The target is a bacterial type II secretion system protein E domain-containing protein from Chloroflexi bacterium RBG_13_56_8b, possibly just one domain of it.

Target sequence: MVRRICPDCSHLIEAPVVEQIAYEKETGEKKTEFIYGTGCKSCAYTGYRGRIGIFEILTMSDTIRMMIANRVSSTEIRMQALKEGMVTMMNDGMRKVKGGITTPSEVLRNAYSTG

Starting minibinder, the first template: GKHSITLDQLAIVFSLHLGNFEDEFDEDDRKDWFKDKLDVDSDDADITQSDAEKLFKEFLDEHKEFFGDEDEIAKLMANFKSNMQDLFGFDFFN

Predicted structure:
Amino acid sequence: MVRRICPDCSHLIEAPVVEQIAYEKETGEKKTEFIYGTGCKSCAYTGYRGRIGIFEILTMSDTIRMMIANRVSSTEIRMQALKEGMVTMMNDGMRKVKGGITTPSEVLRNAYSTG
Amino acid sequence: GKHSITLDQLAIVFSLHLGNFEDEFDEDDRKDWFKDKLDVDSDDADITQSDAEKLFKEFLDEHKEFFGDEDEIAKLMANFKSNMQDLFGFDFFN
Repeated sequence: MVRRICPDCSHLIEAPVVEQIAYEKETGEKKTEFIYGTGCKSCAYTGYRGRIGIFEILTMSDTIRMMIANRVSSTEIRMQALKEGMVTMMNDGMRKVKGGITTPSEVLRNAYSTG
Repeated sequence: GKHSITLDQLAIVFSLHLGNFEDEFDEDDRKDWFKDKLDVDSDDADITQSDAEKLFKEFLDEHKEFFGDEDEIAKLMANFKSNMQDLFGFDFFN
């Protein structure tokens, strides 16, 4: 889960360079400014209110169908799907950043929190 | 198709579609939820394509606040339905 930007204190702000680079790596788009919550009373000054999931878009292949049939672990199936070009959680998260739903820092922190 | 899957396979399929939401539910909680919704007492239940799609829709509806707006929920459901059609329609060349 990633936190949603608080709608009551959201502003377009120049992002740290590491977040700009991570966004460009995932989307192919150069973008220097992103929507952030600056903090207000309604979000307890965190800049965030609520949560949303980030997801992977699975495409079934013959290999993945056989792995499911053989009850291979979801971790191993996910690794195979990544080899086959599945849309990653990082990519889905950055799409939500483009839509002003969450921040690049939330995606970077949460896309690697499995484990 | 005429194929069915097990509860274990359904739990794997849900895990593949839930992204980082699965950090909020473990595998045992998911299987217990399936048994409750299907009113079954064992892991031996045969899950049809219609059952899998209905269960996924119910799961999204019960947790709407975590799955985004109606457009995002529709994308998740469409991806799941497409994948279930591929999974249950798979013919092992018989």

Every structure and change in binding described here is a computational prediction, unconfirmed by measurement.

Q: In the binder's first helix, V13 rests against target I68, and L16 against target L58, S74, I77 and R78. Comment on whether V13Y+L16M favours or disfavours binding.

A: It is predicted to disfavour binding. The mutant has no reliable modelled pose. A bulky tyrosine or a flexible methionine may fit poorly here, but their effects cannot be separated.

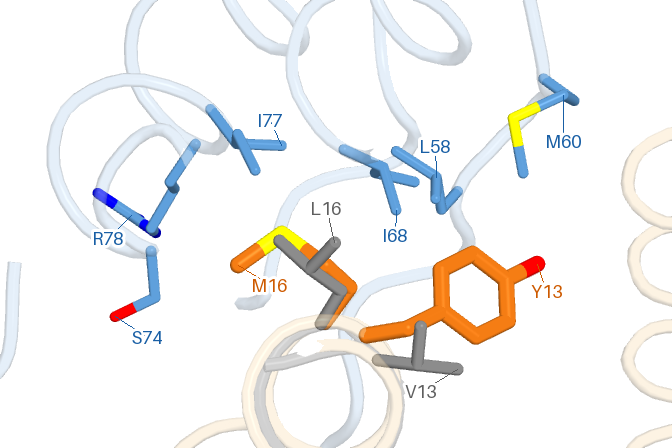
V13Y+L16M near target L58, I68, S74, I77 and R78, with old side chains gray, new ones orange and target residues blue. Each close-up shows one of several predicted models, with close polar atoms joined by dashes; a bond that most other predictions lack is treated as absent in the text.

Q: Binder F67, in a loop, lies against target F55. What's the effect of F67Y on binding?

A: Neutral, by prediction, so the template stays. Tyrosine keeps the F55 contact, and its hydroxyl seems to add little.

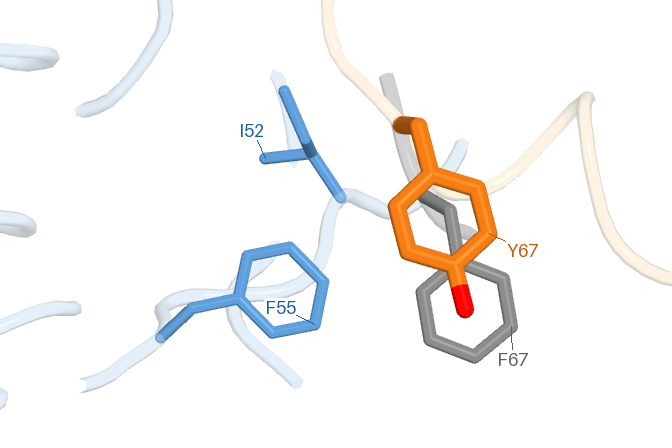
F67Y beside target I52 and F55.

Q: Besides that ring contact at F67, the binder has N79 in helix 5 hydrogen-bonding to the backbone of target L58. So, F67W+N79Q: good idea or bad idea for binding?

A: Bad idea; predicted binding drops. No dependable pose emerges. Both side chains grow, so either crowding or a misplaced amide could be responsible.

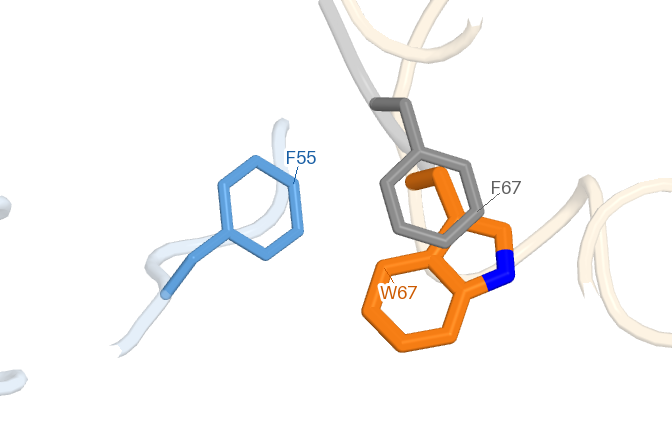
F67W with target F55.

Q: Binder D8 in helix 1 forms a salt bridge with target R71, while L87 in helix 5 meets target R65 and I68. Does D8E+L87V make the association less stable?

A: Yes, the computed association becomes less stable. The pose is too uncertain to read contacts from. Glutamate keeps the charge and valine stays nonpolar, which suggests that length or shape matters in at least one position.

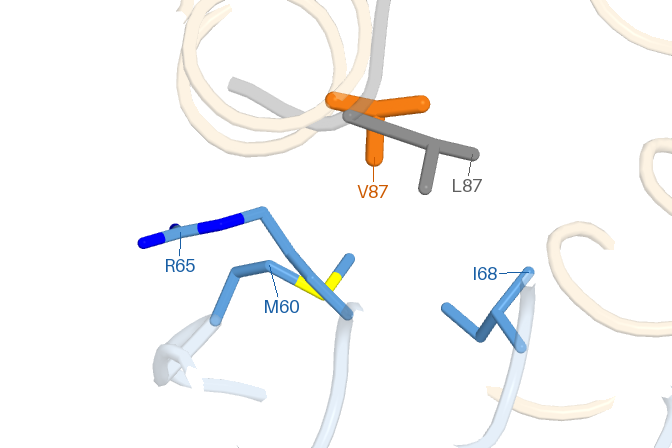
L87V near target M60, R65 and I68.

Q: Binder N20, in helix 2, hydrogen-bonds to the backbone of target M1 and I54 and leans on target I54 and M89. Comment on whether N20S favours or disfavours binding.

A: It strongly favours predicted binding, and this mutant becomes the template. Serine keeps the hydrogen bonds and gives up the M89 contact. Elsewhere, binder E72, N79 and D86 gain contacts with target F55, I57 and R65, respectively. The smaller side chain probably lets the binder settle closer while still satisfying the target's backbone.

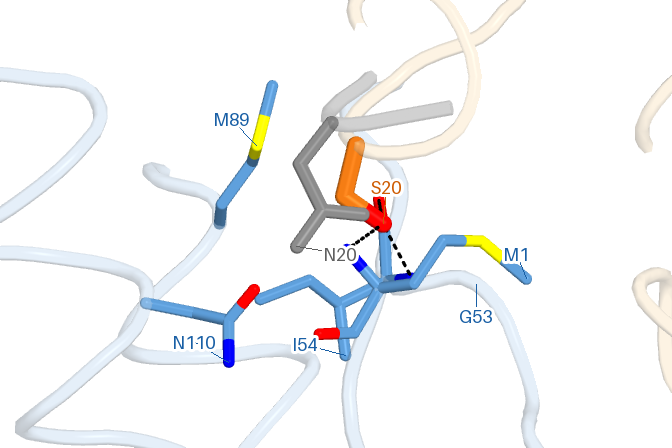
N20S among target M1, G53, I54, M89 and N110.

Q: Binder E22 in helix 2 only grazes target S74, and L76 in helix 5 sits against target F55. What's the effect of E22F+L76K on binding?

A: Strongly negative, as computed. The mutant cannot be placed with confidence. Putting charged lysine at a hydrophobic contact is a plausible cause, though the new phenylalanine may contribute.

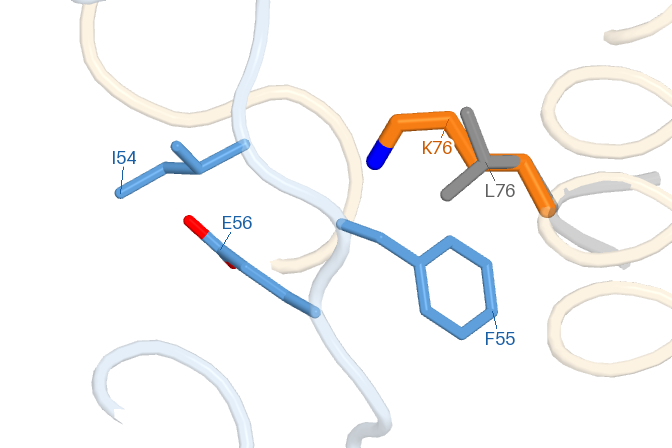
L76K beside target I54, F55 and E56.

Q: Binder S20 bonds to the backbone of target M1 and I54. F66, in helix 4, touches target M1 and R51 and shares a backbone hydrogen bond with target G53. S20N+F66Y: good idea or bad idea?

A: Bad idea; modelled binding falls sharply. Asparagine touches M89 again, while binder N79 and D86 lose their packing against target I57 and R65. Tyrosine keeps M1 and G53 but loses R51. Undoing the serine substitution could explain much of this, although F66Y may share the blame.

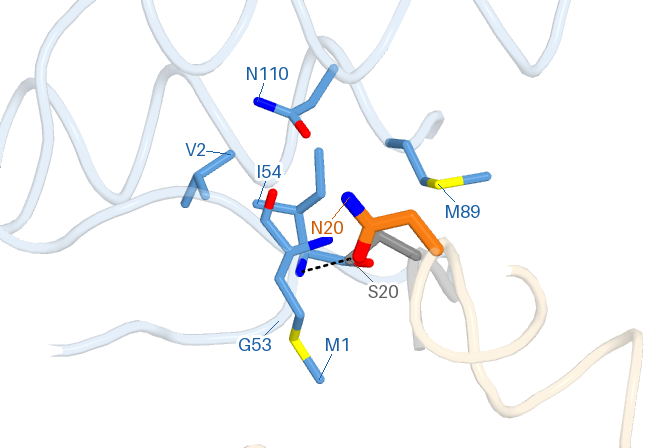
S20N near target M1, V2, G53, I54, M89 and N110.

Q: In helix 5, binder N79 touches target I57 and bonds to the backbone of target L58, and F92 contacts target A69. Does N79D+F92W make the association less stable?

A: Yes, it is predicted to be less stable. Aspartate loses the hydrogen bond and hardly reaches I57, perhaps because it lacks asparagine's donor group. Tryptophan adds a contact with target I68, but binder I12, L16 and E72 lose theirs with target S74, R78 and F55, respectively.

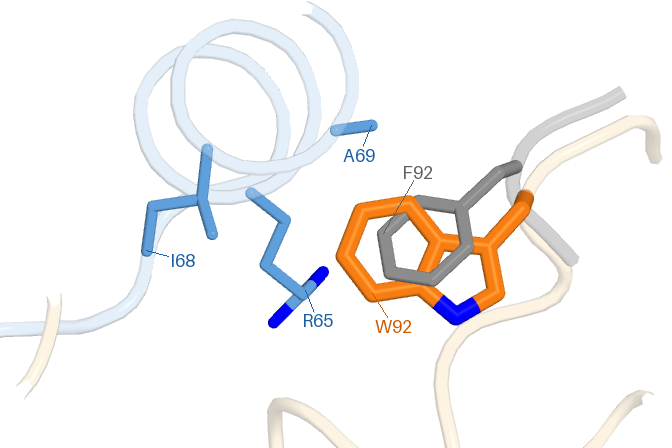
F92W beside target R65, I68 and A69.

Q: Binder F21 in helix 2 rests on target M1. D86 in helix 5 contacts target M60 and forms a salt bridge with target R65. Comment on whether F21L+D86S favours or disfavours binding.

A: It favours binding in the prediction, and both substitutions enter the template. Leucine reaches target F55 as well as M1, while serine keeps M60 and replaces the salt bridge with a hydrogen bond. Binder S20 and F67 gain backbone hydrogen bonds with target M1 and R4, respectively, and binder K75 meets target I57. Smaller side chains may allow a closer fit, but neither substitution can be credited alone.

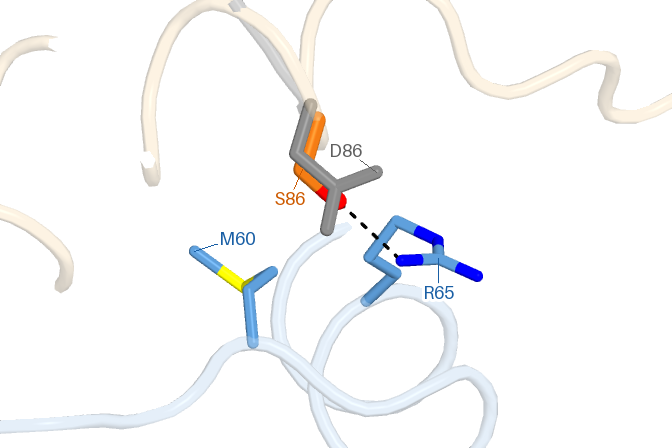
D86S with target M60 and R65.

Q: Binder T6, in a loop before helix 1, just brushes target R71. What's the effect of T6S on binding?

A: Neutral, as modelled, and T6 stays. Serine gains a hydrogen bond to R71, but such a bond may be worth little when water competes for both partners.

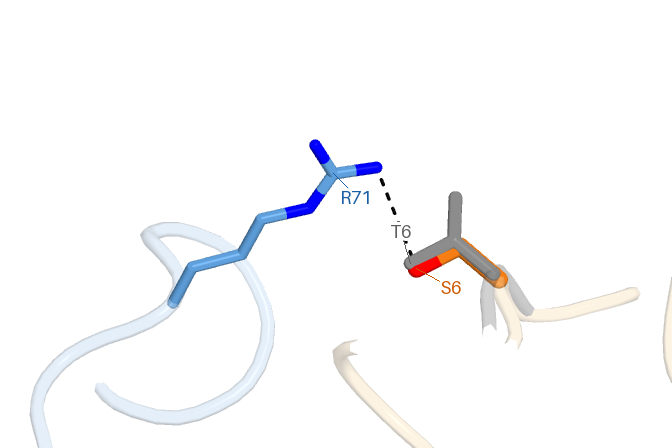
T6S beside target R71.

Q: In the current template, binder S20 bonds to target M1 and I54, and F66 contacts target M1, R51 and G53. On this background, is S20N+F66Y a good idea or a bad idea?

A: Bad idea; expected affinity drops, though less steeply than before. Asparagine keeps its bonds to I54 but loses those to M1, and tyrosine again loses R51. This fits a preference for serine at binder position 20, without isolating the cost of tyrosine.

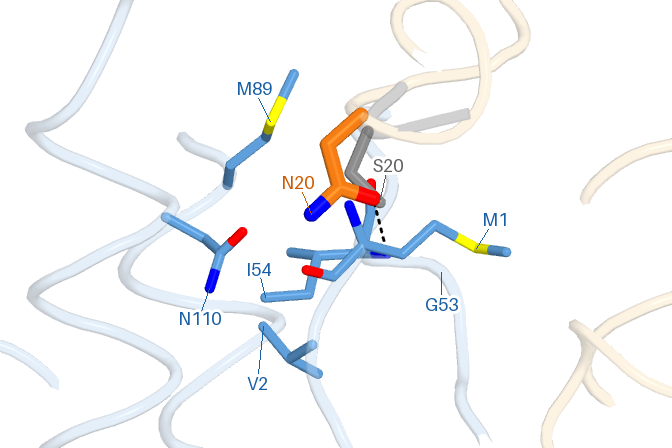
S20N surrounded by target M1, V2, G53, I54, M89 and N110.

Q: In helix 5, binder L87 lies against target I68, and F90 against target R65 and M66. Does L87Q+F90L make the association less stable?

A: Yes, much less stable by prediction. Glutamine leaves I68 for target M60 and R65, and L90 makes no lasting contact. Binder S86 and F92 also lose target M60 and A69, respectively. New contacts between binder T6, D8 and Q9 and target R71 apparently cannot replace the lost hydrophobic packing.

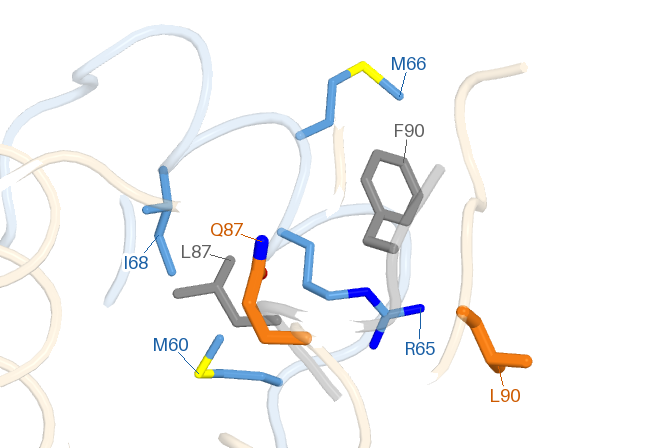
L87Q+F90L near target M60, R65, M66 and I68.

Q: Binder G19, in a loop, makes glancing contact with target I54, F55 and M89. E65 in helix 4 has a backbone hydrogen bond with target R4. Comment on whether G19V+E65D favours or disfavours binding.

A: It strongly disfavours computed binding. Valine presses against target E56 and M89, while aspartate loses the R4 bond and only skims target R51. Binder S20 loses hydrogen bonds to target M1 and I54, and binder E24 loses its M1 contact. Valine may be prying this region apart, though E65D could also matter.

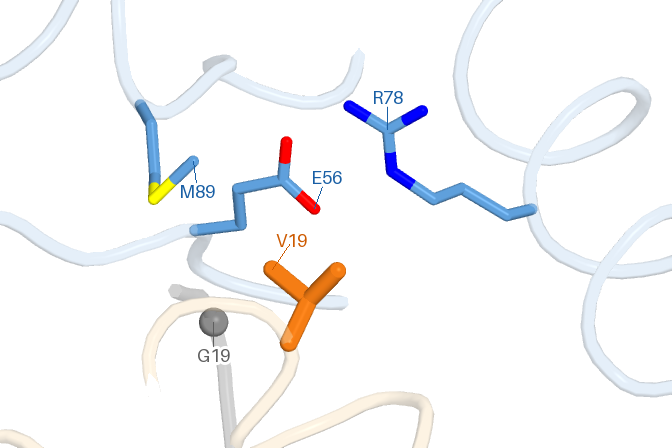
G19V near target E56, R78 and M89, with the old binder laid onto the new pose.

Q: Binder Q9, in helix 1, hydrogen-bonds to the backbone of target A69. What's the effect of Q9N on binding?

A: Negative, according to the prediction. Asparagine bonds to the backbone of target I68 instead. Being one carbon shorter, it probably cannot reach A69, and the replacement bond seems to be a poorer one.

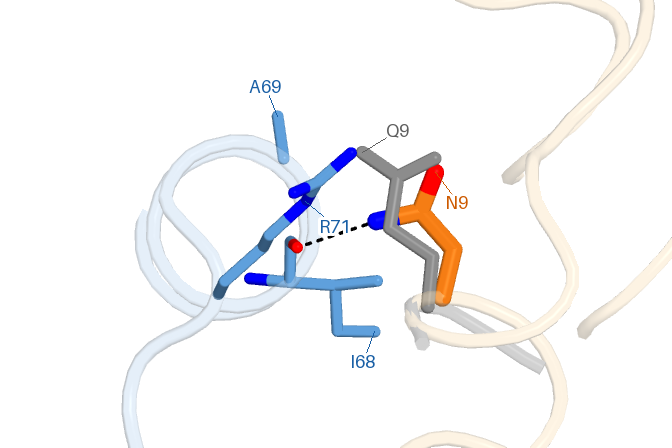
Q9N with target I68, A69 and R71.

Q: Binder G68, in a loop, lightly touches target R4 and I52, while D91 in helix 5 has no consistent target contact. G68A+D91L: good idea or bad idea?

A: Good idea; predicted affinity rises, and both join the template. Alanine sits at the fringe of target I52, K96 and I101, and leucine grazes target A69. Binder L87 gains contact with target R65, while binder F92 loses target A69. These small shifts do not clearly explain the gain; a stiffer loop or one fewer charge might help.

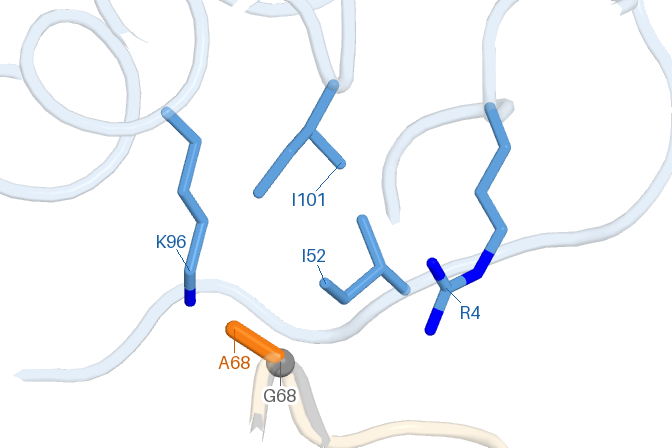
G68A among target R4, I52, K96 and I101.

Q: Binder D8 pairs with the charge of target R71, and L87 rests against target R65 and I68. Does D8Y+L87V make the association less stable?

A: Yes, the modelled association becomes less stable, so the template is kept. Tyrosine touches R71 without a salt bridge, and valine keeps I68 but trades R65 for target M60. Binder S15 gains a hydrogen bond to target S74, but binder Q9 and L16 lose their links to target A69 and I68, respectively. Both mutants containing L87V lose ground, yet both also replace D8, so the cause stays open.

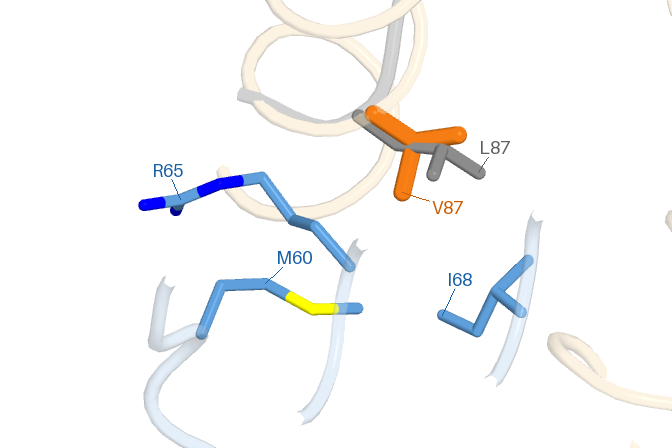
L87V beside target M60, R65 and I68.

The best design carries N20S+F21L+D86S+G68A+D91L. It has a confidently modelled interface and is predicted to bind far better than the start.

Final sequence: GKHSITLDQLAIVFSLHLGSLEDEFDEDDRKDWFKDKLDVDSDDADITQSDAEKLFKEFLDEHKEFFADEDEIAKLMANFKSNMQSLFGFLFFN

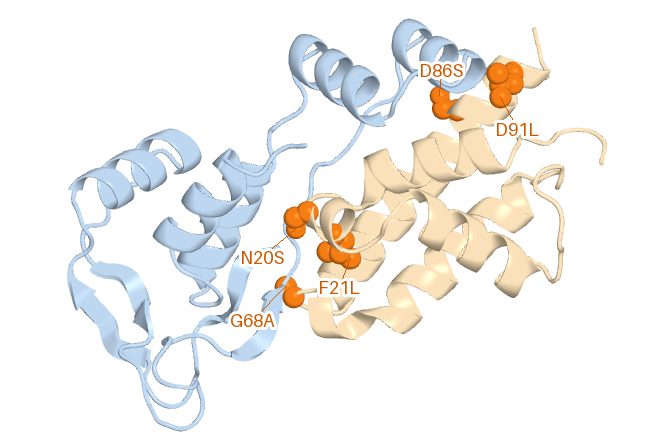
The final complex, with the target pale blue, the binder pale orange and the side chains that differ from the start as orange spheres.

The predictions favour a binder that combines hydrophobic packing with well-placed hydrogen bonds to the target's backbone. The clearest preference is for small, polar serine at binder position 20, against target M1 and I54. Binder Q9 needs its length to reach target A69, while binder N79 and N83 offer amides to target L58. Binder D8, E24 and E72 supply acidic partners for target R71, R51 and K96, respectively.

The nonpolar contacts come from binder V13, L16 and L87 around target I68, binder L21, F67 and L76 around target F55, and binder F90 against target R65 and M66. Tyrosine is tolerated at binder position 67, as is serine at 6. The pairs L21 with S86, and A68 with L91, are each favoured together.

The predictions argue against shortening binder Q9 or restoring asparagine at 20. Less certainly, since these substitutions come in pairs, they also argue against bulk at binder positions 13 and 19, charge at 76 or 79, and smaller or polar replacements for L87 and F90.